# Designing a nanobody against a Trichoderma protein

The target is a fungal N-terminal domain-containing protein from Trichoderma.

Target sequence: MNPLLLGSDIAALNSVVAAAISTTFKYASSVTHAKKEQKEFLDELCALKIPLDKLLSAISNTNVSSPDCSDVAKALGPQLCRCKKDAEKWQRMIERNIDSKKGKIIWPFRKPELEKMIQKLKEYQVVFNNALAIDMW

Starting nanobody, numbered sequentially along the chain: EVQLVESGGGLVQTGGSLRLSCTASGSISSFVSMGWYRQVPGTQYELVAGIYIGGFIYYEDSVKGRFTISRDNAKNTLYLQMNSLKPEDTGMYYCAGEGAGAPRLSWGQGTQVTVSS

Here is the predicted structure of the unmutated complex.
Amino acid sequence: MNPLLLGSDIAALNSVVAAAISTTFKYASSVTHAKKEQKEFLDELCALKIPLDKLLSAISNTNVSSPDCSDVAKALGPQLCRCKKDAEKWQRMIERNIDSKKGKIIWPFRKPELEKMIQKLKEYQVVFNNALAIDMW
Amino acid sequence: EVQLVESGGGLVQTGGSLRLSCTASGSISSFVSMGWYRQVPGTQYELVAGIYIGGFIYYEDSVKGRFTISRDNAKNTLYLQMNSLKPEDTGMYYCAGEGAGAPRLSWGQGTQVTVSS
Repeated sequence: MNPLLLGSDIAALNSVVAAAISTTFKYASSVTHAKKEQKEFLDELCALKIPLDKLLSAISNTNVSSPDCSDVAKALGPQLCRCKKDAEKWQRMIERNIDSKKGKIIWPFRKPELEKMIQKLKEYQVVFNNALAIDMW
Repeated sequence: EVQLVESGGGLVQTGGSLRLSCTASGSISSFVSMGWYRQVPGTQYELVAGIYIGGFIYYEDSVKGRFTISRDNAKNTLYLQMNSLKPEDTGMYYCAGEGAGAPRLSWGQGTQVTVSS
């Protein structure tokens, strides 16, 4: 078992979240008044990076040989995968709607869908913060 | 390739203040995140404060109200103002930053902060 597999999964997710932040910010900075939900989505993406940054820091300095660390790694893997798929989908949809319109950026999500996306981000934040709180790193 | 260099550390008594600087060799305006980390040798790195594109700011609970993170895009510099310092704040402080789609930037050599009783 490669103890760095969890680290590479976290790094991959962190990179996707960074891309989603950059793309969302490009939209928000190009409009006069970004809607409340659009700004909230950006804020929640940024908030998601906090536990990911902490997890990466913890893994880079630790020999992951503890039974508690192994159990958390097993539970955390599926959540990392789901979060990465969500973030990739959202980033691609936003980016696609930036690129080819007459210099205008079109927001691809309706308000109810965006509210669900924001809720998912908050749920991911709880999952990753709980992993940190269990002190298994 | 952007390099980061930390400075401003030193020895200070409890209750004192220090201002750390992190100067980049290139533009920081496109970074999605920048942050300050600290480590006591033999321990894990701790995220102390982060500043994110769009103005979102994070502080670790133990430093809230005492530390202030800021950045100056014109000078390509990130700052950490540290007030009311405690012995628990002792450590090597590192700056890190990240652009979209790029590998996480490595932090430099760090700057030592030592808070005496």

All structures here are computer models, and their effects on binding are predicted rather than measured.

## 1. Glu98Gln

In the binder's CDR3, Glu98 touches target Ala18 and forms a salt bridge with Lys49, but also sits near the negative Asp53. Does Glu98Gln favour or disfavour binding?

Result: It is predicted to favour binding and becomes the incumbent. Gln98 hydrogen-bonds to target Asn14 and Lys49, and binder Ser33 now rests against Lys49. The neutral amide probably keeps a polar link while removing repulsion from Asp53.

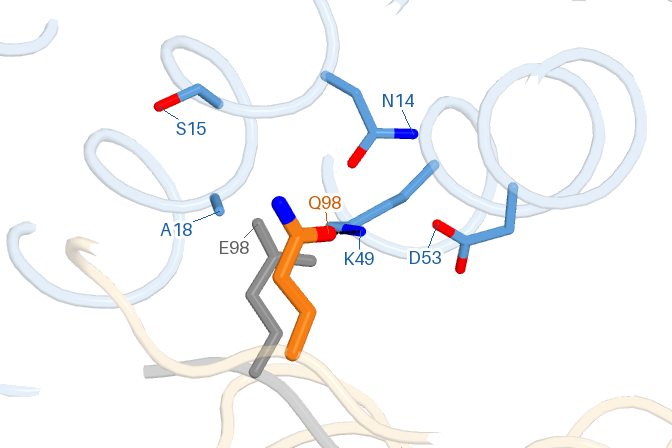
Glu98Gln, with the old side chain in gray, the new one in orange, and target Asn14, Ser15, Ala18, Lys49 and Asp53 in blue. Throughout, dashed lines are the polar contacts of just the one model drawn; some don't hold up in repeat predictions, and the text doesn't count them.

## 2. Tyr58Leu

Binder Tyr58, in CDR2, lies against target Ile50 and Lys54 and hydrogen-bonds to the lysine. Should Tyr58Leu be a priority to make?

Result: No, predicted binding falls sharply, and the model finds no reliable pose. Leucine is hydrophobic, but it probably cannot replace the ring's broad surface and has no hydroxyl for Lys54.

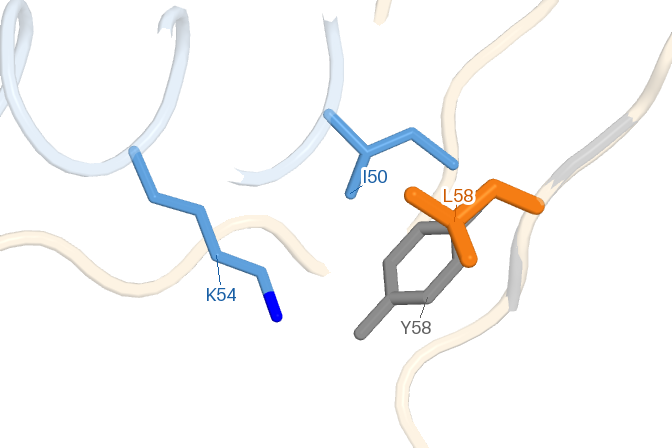
Tyr58Leu laid onto the incumbent's pose, beside target Ile50 and Lys54.

## 3. Leu105Lys

Leu105, in the binder's CDR3, only grazes target Asp53. Might Leu105Lys bind more poorly?

Result: No, binding is expected to be similar, and the incumbent stays. Lys105 forms a salt bridge with Asp53 but also approaches the target's positive Lys49, so attraction and repulsion may cancel.

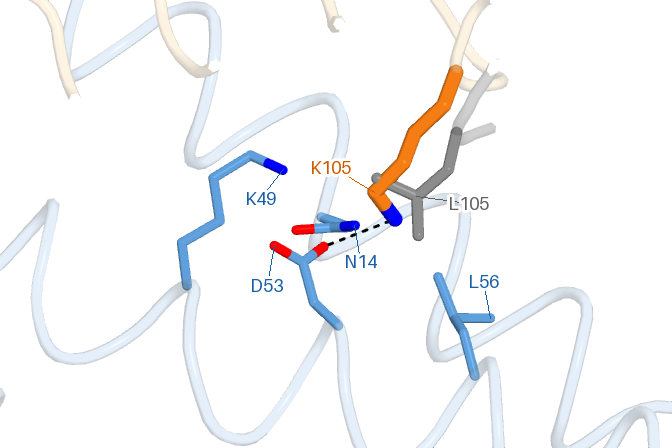
Leu105Lys with target Asn14, Lys49, Asp53 and Leu56.

## 4. Tyr52Asp

The binder's CDR2 residue Tyr52 covers target Cys46, Lys49 and Ile50 and hydrogen-bonds to Asp53. Does Tyr52Asp help or hurt binding?

Result: It hurts badly in the prediction. Asp52 reaches only Cys46, and binder Val32 loses target Ile21. New contacts elsewhere, including a hydrogen bond from binder Ser33 to target Lys49, do not compensate. A short, charged side chain likely leaves too much of the tyrosine's patch uncovered.

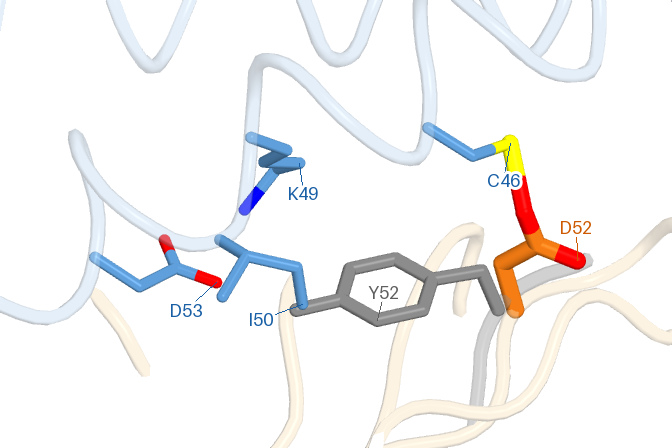
Tyr52Asp with target Cys46, Lys49, Ile50 and Asp53.

## 5. Ser33Asp

Binder Ser33, in CDR1, rests against target Lys49. Is Ser33Asp worth prioritizing?

Result: Not particularly, since predicted binding is about the same, and the incumbent keeps serine. Asp33 adds a salt bridge with Lys49 but lies near the target's Asp53. These neighbouring opposite charges seem to penalize a binder charge about as much as they reward it.

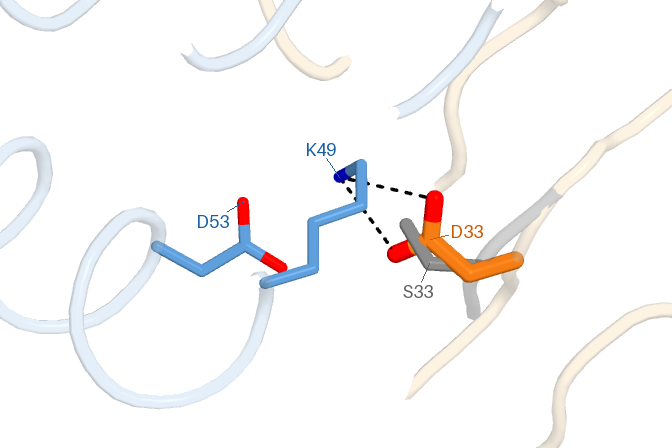
Ser33Asp with target Lys49 and Asp53.

## 6. Val32Tyr

Val32, in the binder's CDR1, nestles among target Ala18, Ile21, Ser22 and Lys49. Should we expect Val32Tyr to bind more poorly?

Result: Yes, much poorer binding is expected, and no convincing pose emerges. Valine is compact and already well surrounded, so a tyrosine ring probably does not fit.

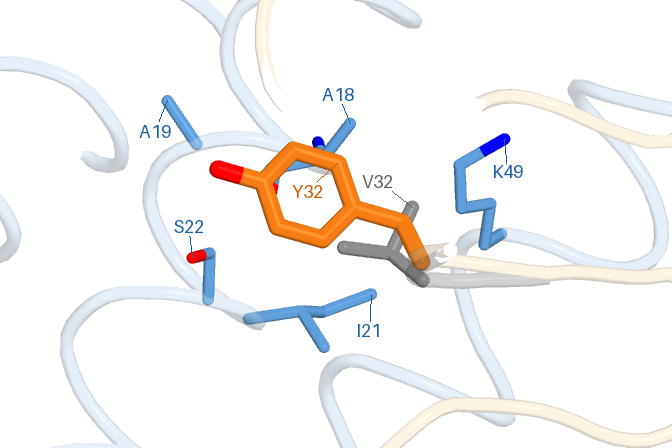
Val32Tyr laid onto the incumbent's pose, with target Ala18, Ala19, Ile21, Ser22 and Lys49.

## 7. Phe56Gly

Binder Phe56, in CDR2, stretches across target Asp43, Cys46, Ala47 and Ile50. Does Phe56Gly favour or disfavour binding?

Result: It is predicted to disfavour binding strongly. Gly56 makes no consistent contact with the target. Removing the side chain gives up the packing along this helix and may also loosen the binder's loop.

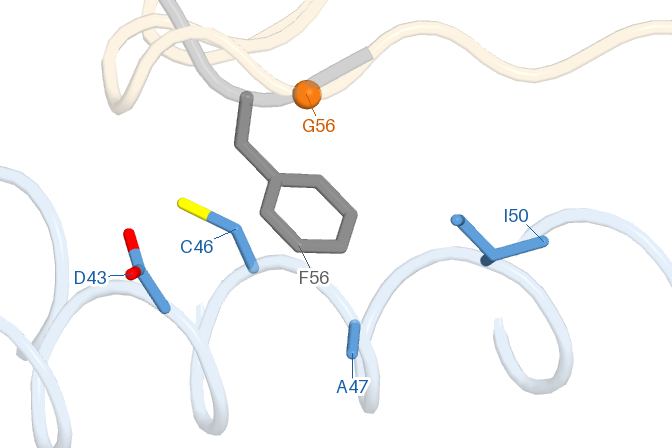
Phe56Gly with target Asp43, Cys46, Ala47 and Ile50.

## 8. Phe56Arg

The incumbent still has Phe56, its ring against target Asp43, Cys46, Ala47 and Ile50. Should Phe56Arg be a priority?

Result: Yes, predicted binding rises, and this design, which also carries Gln98, becomes the incumbent. Arg56 keeps the contacts with Cys46, Ala47 and Ile50 and forms a salt bridge with Asp43. Its long carbon chain apparently stands in for the ring, while its positive tip suits the acid.

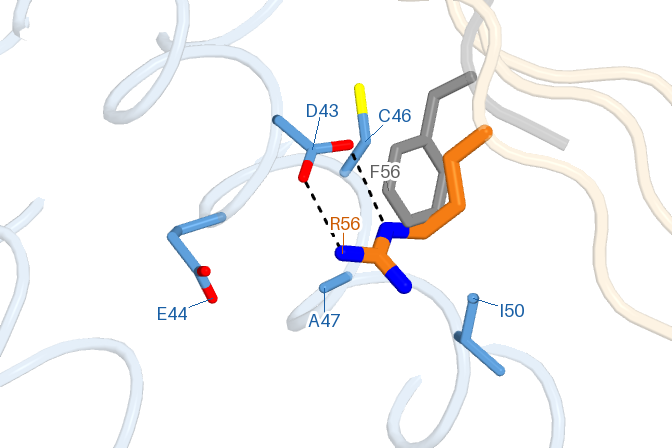
Phe56Arg with target Asp43, Glu44, Cys46, Ala47 and Ile50.

## 9. Ile53Val

In the binder's CDR2, Ile53 leans on target Phe25. Might Ile53Val bind more poorly?

Result: No, the model expects similar binding, so isoleucine stays. Val53 still reaches Phe25, suggesting that the extra carbon is dispensable. Elsewhere, binder Gln98 gains packing against target Lys49, while binder Thr43 loses a backbone hydrogen bond to target Asn61.

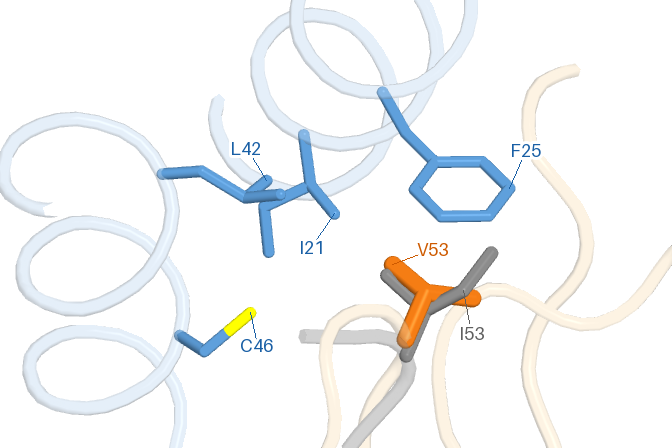
Ile53Val with target Ile21, Phe25, Leu42 and Cys46.

## 10. Ser33Asn

Binder Ser33 still sits against target Lys49 in CDR1. Is Ser33Asn good or bad for binding?

Result: It is predicted to be very bad, with no dependable pose. Size alone is an unlikely explanation, because the similarly sized aspartate was tolerated in the previous incumbent. Perhaps aspartate's salt bridge pays for bulk that asparagine cannot, but the contacts do not settle this.

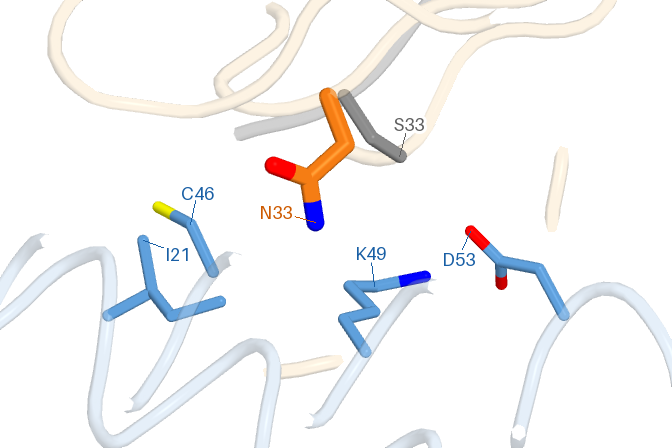
Ser33Asn laid onto the incumbent's pose, with target Ile21, Cys46, Lys49 and Asp53.

## 11. Ile53Trp

Binder Ile53 provides CDR2's hydrophobic contact with target Phe25. Does Ile53Trp deserve priority?

Result: No, predicted binding drops steeply. Trp53 still touches Phe25, but the pose shifts and binder Thr43 loses its backbone hydrogen bond to target Asn61. Valine lost that bond without a penalty, so the likelier problem is the bulky ring displacing the binder.

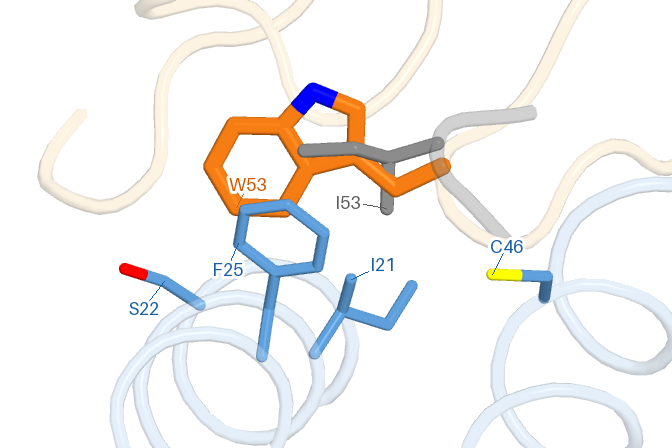
Ile53Trp with target Ile21, Ser22, Phe25 and Cys46.

## 12. Val32Phe

Binder Val32 occupies the space between target Ala18, Ile21, Ser22 and Lys49. Would Val32Phe be expected to bind more poorly?

Result: Yes, far poorer binding is expected, and the model cannot place the binder reliably. Phenylalanine fares like tyrosine despite having no hydroxyl, which points to the ring's bulk as the problem.

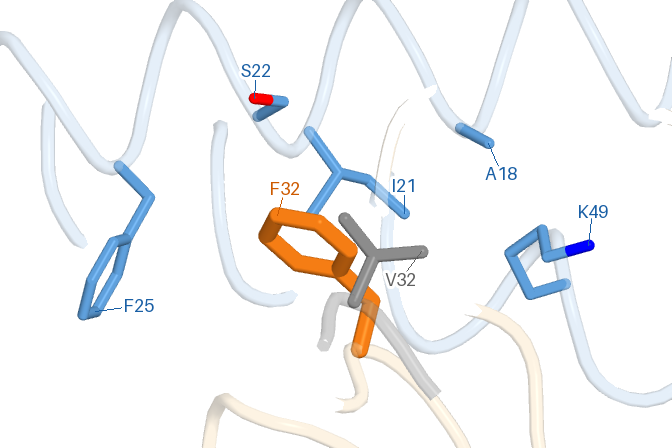
Val32Phe laid onto the incumbent's pose, with target Ala18, Ile21, Ser22, Phe25 and Lys49.

## 13. Gly54Met

Gly54, in the binder's CDR2, just brushes target Leu42 and Cys46. Does Gly54Met favour or disfavour binding?

Result: It does neither in the prediction, and the incumbent stands. Met54 settles against target Phe25 and Leu42, so there is room for a flexible hydrophobic side chain. The contacts do not explain why this brings no gain.

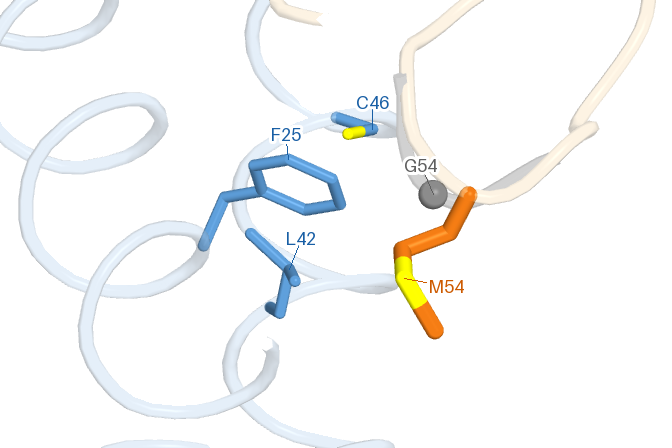
Gly54Met with target Phe25, Leu42 and Cys46.

## 14. Tyr58Arg

Binder Tyr58 still lies on target Ile50 and Lys54, hydrogen-bonding to the latter. Should Tyr58Arg be prioritized?

Result: No, computed binding falls a long way. The binder adopts a different pose, in which Arg58 forms a salt bridge with target Glu44. A positive charge would be unwelcome beside Lys54, but neutral leucine also fared badly, so losing the tyrosine is probably the shared cause.

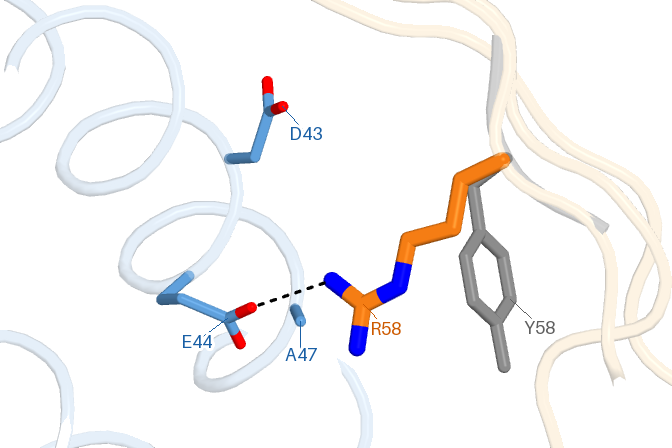
Tyr58Arg with the incumbent laid onto the new pose, beside target Asp43, Glu44 and Ala47.

## 15. Ser33Thr

The small hydroxyl side chain of binder Ser33 touches target Lys49. Might Ser33Thr bind more poorly?

Result: Yes, poorer binding is expected, though the loss is milder than with asparagine. Thr33 hardly reaches Lys49. Its branched side chain may sit awkwardly here, without aspartate's salt bridge to compensate.

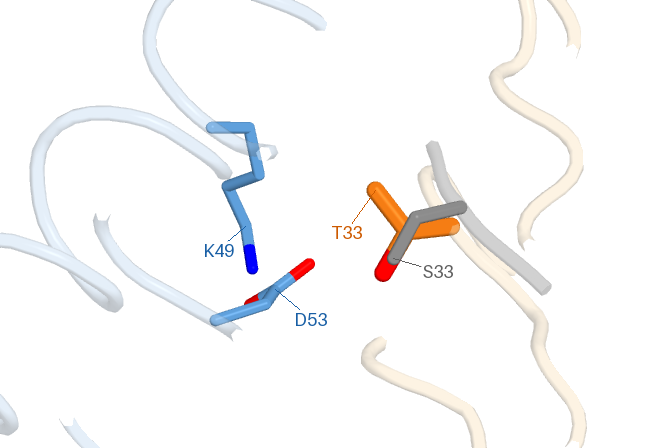
Ser33Thr with target Lys49 and Asp53.

## What this target wants

The best design carries Glu98Gln and Phe56Arg and is predicted to bind far better than the starting nanobody, with a confidently modelled interface.

Final sequence: EVQLVESGGGLVQTGGSLRLSCTASGSISSFVSMGWYRQVPGTQYELVAGIYIGGRIYYEDSVKGRFTISRDNAKNTLYLQMNSLKPEDTGMYYCAGQGAGAPRLSWGQGTQVTVSS

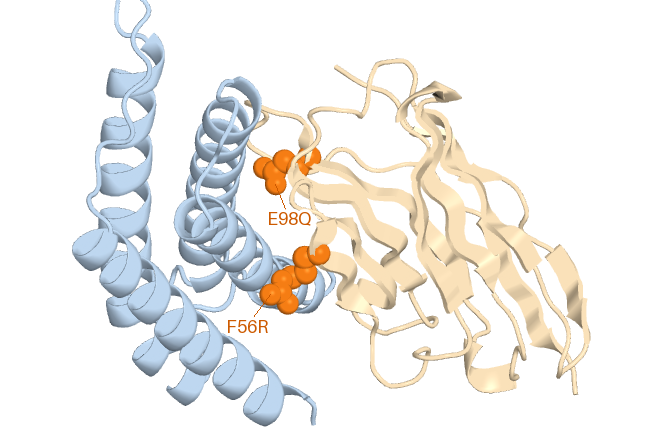
The final complex, with the target in pale blue, the binder in pale orange and the changed side chains as orange spheres.

The predictions favour keeping binder Tyr52 and Tyr58, which both touch target Ile50 and hydrogen-bond to Asp53 and Lys54, respectively. Binder position 56 does best with arginine, which covers the helix and pairs with target Asp43. Framework residues, including binder Tyr37, Tyr45 and Leu47, extend the interface over target Lys54, Ser57 and Asn61, though none was varied.

Compact side chains are favoured at binder positions 32 and 53: valine against target Ala18 and Ile21, and isoleucine or valine against Phe25. Beside target Lys49 and Asp53, the models prefer neutral glutamine to glutamate at binder position 98, and new charges at 33 or 105 bring no gain. Position 33 suits serine and tolerates aspartate.

The predictions argue against aromatic rings at binder position 32, tryptophan at 53, asparagine or threonine at 33, glycine at 56, and giving up either of the two CDR2 tyrosines.